Biochemist: The target is a DUF5675 domain-containing protein from Herelleviridae sp.: MMKTLELILSRTKFNDKRTIGELFVDGVKLADTLEDTLRELPEKCPYTSKFKPCACPEKVYGQTCIPAGRYRVRYLYSNRFKRKYPCVQNVPHFLGILIHAGSNEEHSKGCILVGTLAQDGQHLVDTFKARDKVCNIVEDAEKSGVQVWITIKNEK

The starting design is a 92-residue minibinder: QLSSYELIKILLKLRKKSPLQNRPYILIQIFQILEDDPGADDDYIRLYREANGGPPGGGDDDDDDDERLFPLLGYDDADDDDDRRRRRRRRQ

How does it sit?

Structural biologist: All structures and binding effects here are computed, not measured. The binder's helix 2 lays Pro24, Leu27, Ile28 and Phe31 over a target patch including Val25, Leu30, Ile137 and Ala141. Helix 3 runs along the target's Lys129, Asp132, Lys133 and Asn136, while helix 4 reaches its Phe128 and Arg131.

Biochemist: What does D82N+R86Q do in the first round?

Structural biologist: It ranks level with the parent sequence, which stays. Both positions are in a binder loop. Asp82 only grazes the target's Tyr61, and Asn82 has no lasting contact. Gln86 hydrogen-bonds to that tyrosine where Arg86 had no partner, to no apparent benefit.

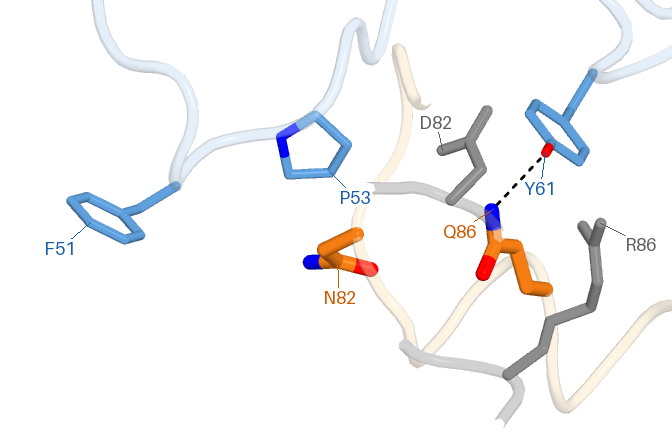
D82N+R86Q near the target's Phe51, Pro53 and Tyr61, with old side chains gray, new ones orange and target residues blue. Here and below, any dashes link polar atoms that lie close in one sampled model; the text goes by what most predictions agree on, which may be fewer bonds.

Biochemist: And L27T+G57R?

Structural biologist: The modelled interaction gets much weaker, with no reliable placement, so the pair is dropped. Leu27 had rested against the target's Asn136, Ile137 and Asp140, and loop residue Gly57 had backbone hydrogen bonds to its Tyr75 and Arg83. Threonine may cover too little surface, or arginine may crowd the loop.

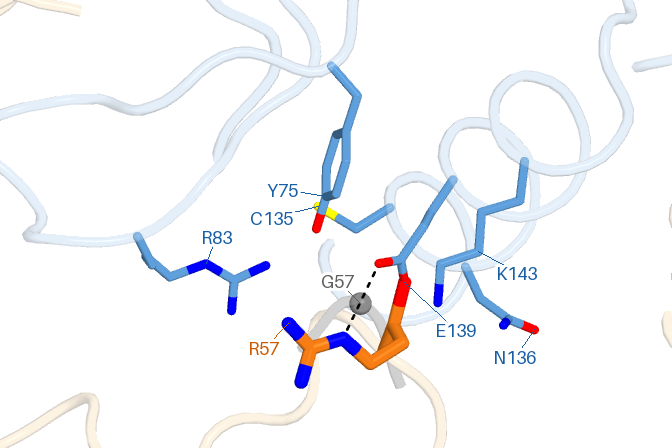
G57R beside the target's Tyr75, Arg83 and Asn136.

Biochemist: What about I45R+D76S?

Structural biologist: Predicted binding is essentially unchanged, and neither is kept. In helix 3, Ile45 leans on the target's Asp132; arginine makes that a salt bridge and also touches Lys129. Several contacts with the target's Lys133 disappear, perhaps cancelling any gain. Loop position 76 only skims the target either way.

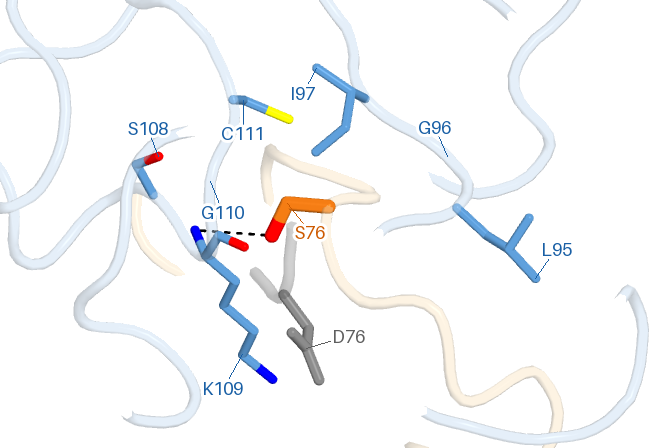
D76S near the target's Gly96 and Lys109.

Biochemist: Next is D41F+D63E.

Structural biologist: That is predicted to boost binding and becomes the parent sequence. Helix 3 trades Asp41's salt bridge with the target's Lys133 for a phenylalanine against Lys129, whose long hydrocarbon stem can support a ring. Position 63 in helix 4 has no steady partner before or after, so Phe41 is the likelier cause, though it isn't tested alone.

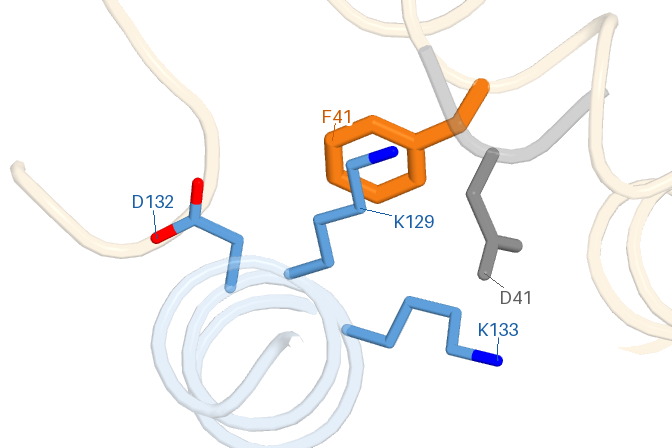
D41F with the target's Lys129, Asp132 and Lys133.

Biochemist: How does L27W+P71T fare?

Structural biologist: It ranks far lower and is discarded, with no dependable binding arrangement. Loop residue Pro71 had no stable contact in the parent sequence, so suspicion falls on losing Leu27's fit against the target's Ile137 and its neighbours. With threonine also faring badly, that site may need a medium-sized hydrophobic group.

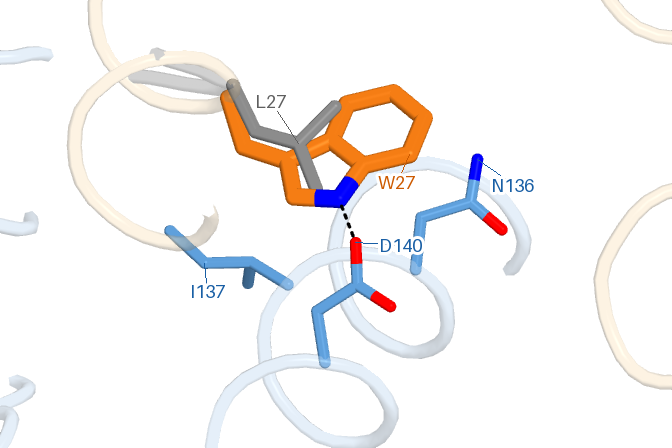
L27W against the target's Asn136, Ile137 and Asp140.

Biochemist: And Y25F+D66E+F70L?

Structural biologist: The modelled interaction gets stronger, and all three carry forward. In helix 2, Phe25 settles against the target's Leu5 and Val146, which tyrosine only brushed. In helix 4, Asp66 had no steady partner, whereas the longer Glu66 meets the target's Phe128, hydrogen-bonds to Tyr85 and forms a salt bridge with Arg131. Loop position 70 moves from the target's Ala101 and Phe128 to Phe81. The binder also shifts, so the credit can't be divided.

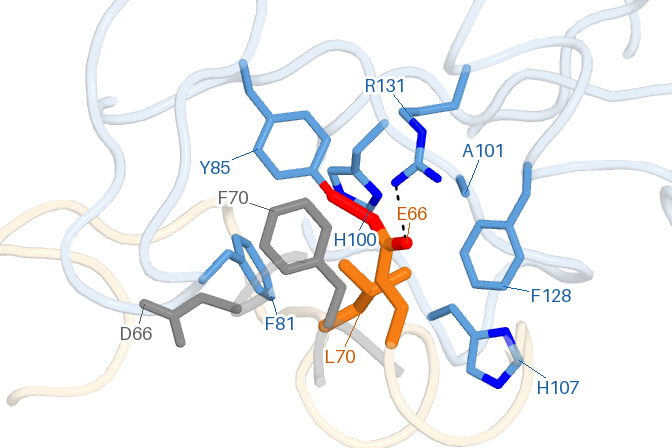
F70L and D66E near the target's Phe81, Tyr85, Phe128 and Arg131.

Biochemist: What comes of R23N+F31Y+E67Y+D80E?

Structural biologist: It is expected to hurt badly and is set aside. Tyr31 retains phenylalanine's contacts with the target's Leu30, Lys133 and Ile137, adding a hydrogen bond to the Lys133 backbone. The other positions touch lightly at most, before or after. Burying a hydroxyl could be costly, but the contacts offer no clear explanation.

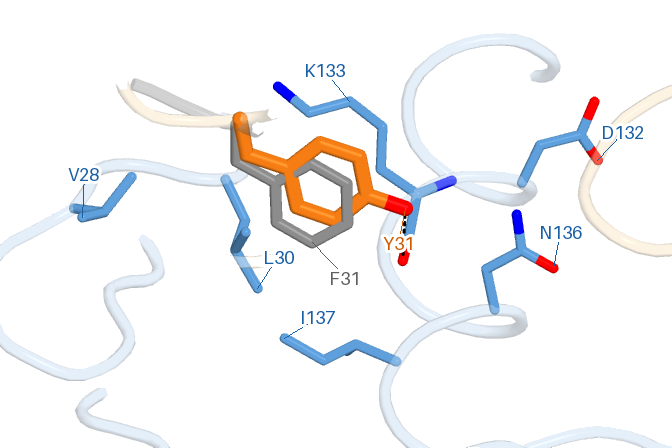
F31Y among the target's Leu30, Lys133 and Ile137.

Biochemist: Then L20Y+L73A?

Structural biologist: The ranking hardly moves, so the parent sequence stands. In helix 2, Tyr20 touches the target's Ser144 as leucine did and keeps the backbone hydrogen bond, which needs no particular side chain. Loop position 73 goes from no steady contact to grazing the target's Lys109.

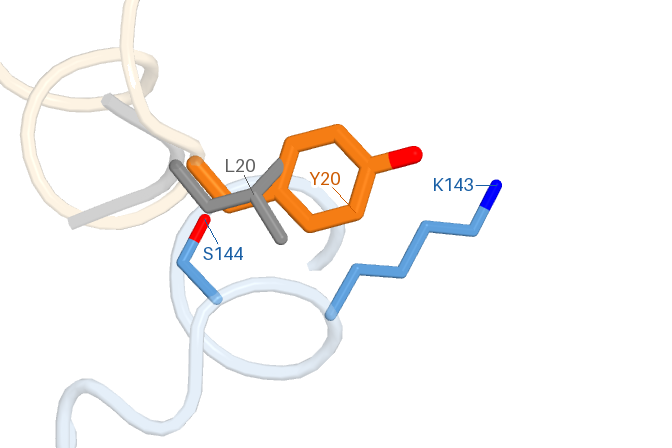
L20Y beside the target's Lys143 and Ser144.

Biochemist: How about R23M+Q32M+D61W+L72I?

Structural biologist: This is predicted to diminish binding sharply and isn't retained. Met23 lies against the target's Asp140, which arginine only skimmed, and Met32 meets its Val28 as glutamine did. Positions 61 and 72 still lack partners. The binder shifts and its Arg88 leaves the target's Phe51, but that hardly explains such a fall.

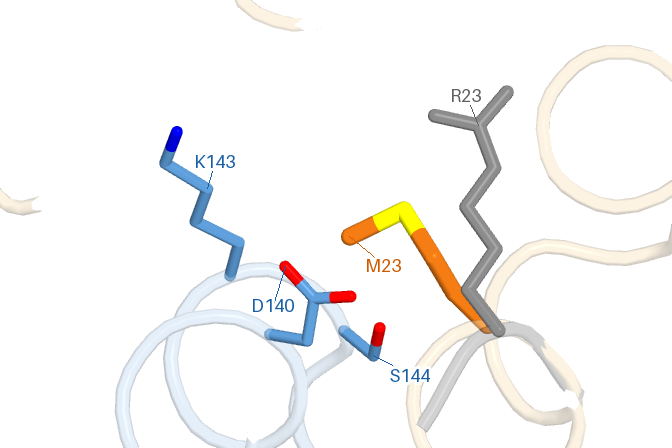
R23M near the target's Asp140, Lys143 and Ser144.

Biochemist: And I45R+L73P+D76E+R85Y?

Structural biologist: It is expected neither to help nor to hurt, and the parent sequence remains. Arg45 again pairs with the target's Asp132. Among the loop residues, Pro73 stays unengaged, Glu76 gains a salt bridge to the target's Arg80, and the binder's Tyr85 extends arginine's contact with the target's Pro53 to Phe51 and Lys52. Extra contacts need not improve a prediction.

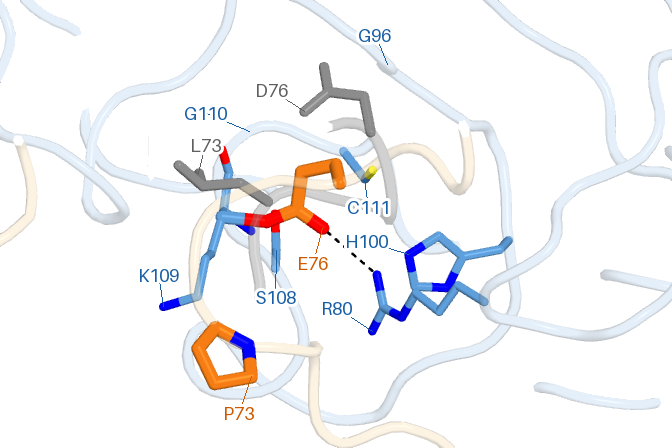
D76E and L73P near the target's Arg80, Gly96 and Lys109.

Biochemist: What happens with R15Y+I45R+L73F+A78P?

Structural biologist: It ranks higher and takes over as the parent sequence. In helix 1, Tyr15 replaces a salt bridge to the target's Asp140 with a hydrogen bond and close packing. Arg45 pairs with the target's Asp132, though near the similarly charged Arg131. Phe73 has no steady contact, and Pro78 now brushes the target and might stiffen its loop. I45R appeared twice without a gain, so the other mutations probably contribute.

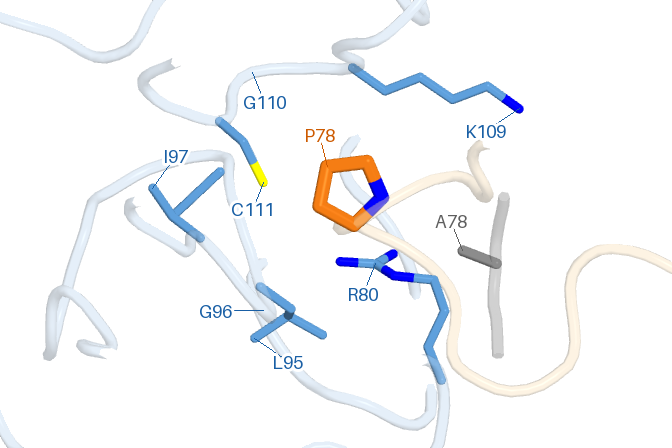
A78P near the target's Arg80, Gly96 and Lys109.

Biochemist: Next, E35R+R45K+D79T?

Structural biologist: The modelled interaction gets far weaker, so these are left behind. In helix 2, Glu35 rested on the target's Lys29; arginine scarcely reaches it, plausibly because like charges repel. Lys45 keeps the salt bridge to the target's Asp132, but the binder's Arg49 loses its own. Loop position 79 stays peripheral.

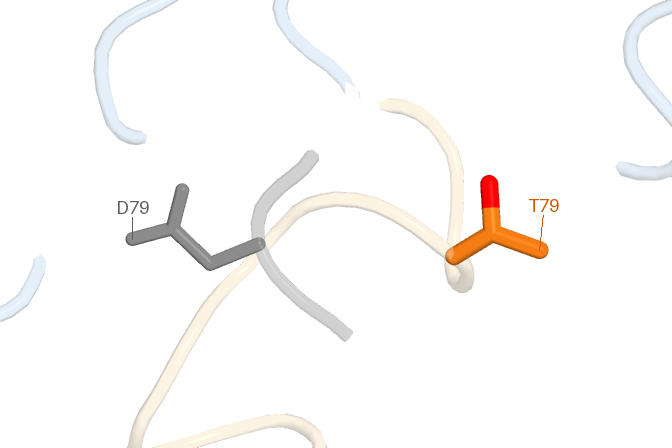
D79T, with no target residue near enough to be drawn.

Biochemist: What about I28Y+F41Q+L69Y?

Structural biologist: It ranks much lower, yields no trustworthy complex and is dropped. Ile28 had nestled among the target's Val25, Asp26, Val28 and Ile137, where tyrosine may be too bulky. Glutamine removes the ring lying on the target's Lys129 and Lys133. Leu69, in helix 4, had been marginal.

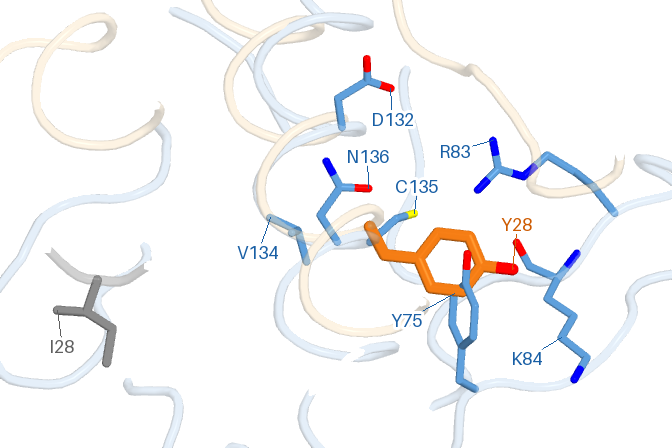
I28Y on the parent sequence's pose, with the target's Asp132, Val134 and Asn136.

Biochemist: And L20R+F31Q+E63I+E67L?

Structural biologist: That is expected to hurt greatly and isn't kept; the binder's position becomes uncertain. Leu20 had touched the target's Ser144, Glu67 its Phe128 and Glu63, faintly, its Arg131. Polar glutamine seems a poor substitute for Phe31 against the target's Leu30 and Ile137, though any of the four could be responsible.

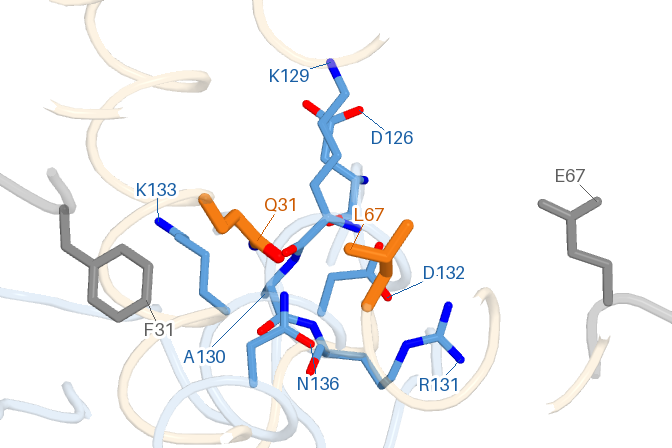
E67L and F31Q on the parent sequence's pose, with the target's Lys129, Arg131 and Lys133.

Biochemist: How does F31K+Q32R+L69Y+R86K do?

Structural biologist: It is predicted to diminish binding severely, without a credible pose, and is also discarded. Lys31 and Arg32 replace residues that lay on the target's Leu30, Ile137 and Val28, putting positive charge on a greasy patch flanked by Lys29 and Lys133. That seems the likely problem, since Leu69 and Arg86 had little or no contact.

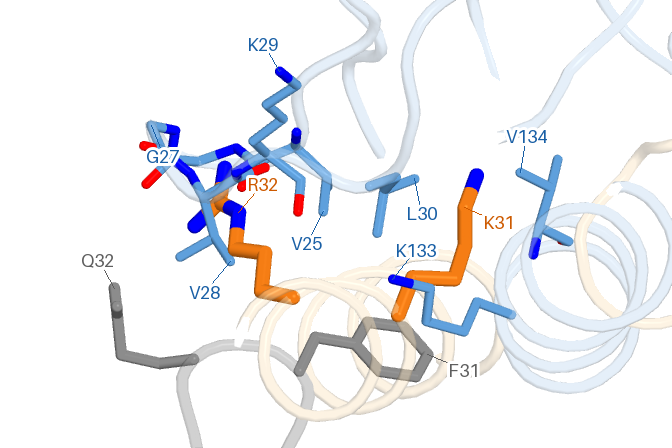
F31K and Q32R on the parent sequence's pose, with the target's Val28, Lys29, Leu30 and Lys133.

Biochemist: Which design comes out best?

Structural biologist: The one from round eleven, which ranks far higher than the start and has a confidently predicted interface. It carries R15Y+Y25F+D41F+I45R+D63E+D66E+F70L+L73F+A78P: QLSSYELIKILLKLYKKSPLQNRPFILIQIFQILEDDPGAFDDYRRLYREANGGPPGGGDDDEDDEERLLPLFGYDDPDDDDDRRRRRRRRQ

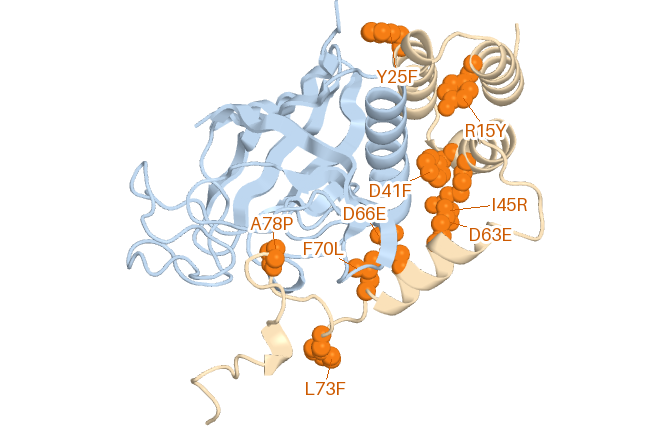
The final complex, with the target pale blue, the binder pale orange and side chains differing from the start as orange spheres.

Biochemist: So what does this target want from a binder?

Structural biologist: The predictions favor a hydrophobic face on helix 2, with Leu27, Ile28 and Phe31 covering the target's Val25, Val28, Leu30 and Ile137. Around it, they favor aromatic rings: Phe41 on the target's Lys129 and Lys133, and Tyr15, Tyr44 and Tyr48 hydrogen-bonding to its Asp140 or Asn136. Charges are best matched, with Glu35 by the target's Lys29, Glu66 reaching Arg131, and Arg45 and Arg49 facing Asp132.

They argue against resizing positions 27 and 28, adding polarity at 31, or placing positive charge near the target's Lys29, although these mutations always came with others. New contacts from the binder's tail bring no clear predicted gain by themselves.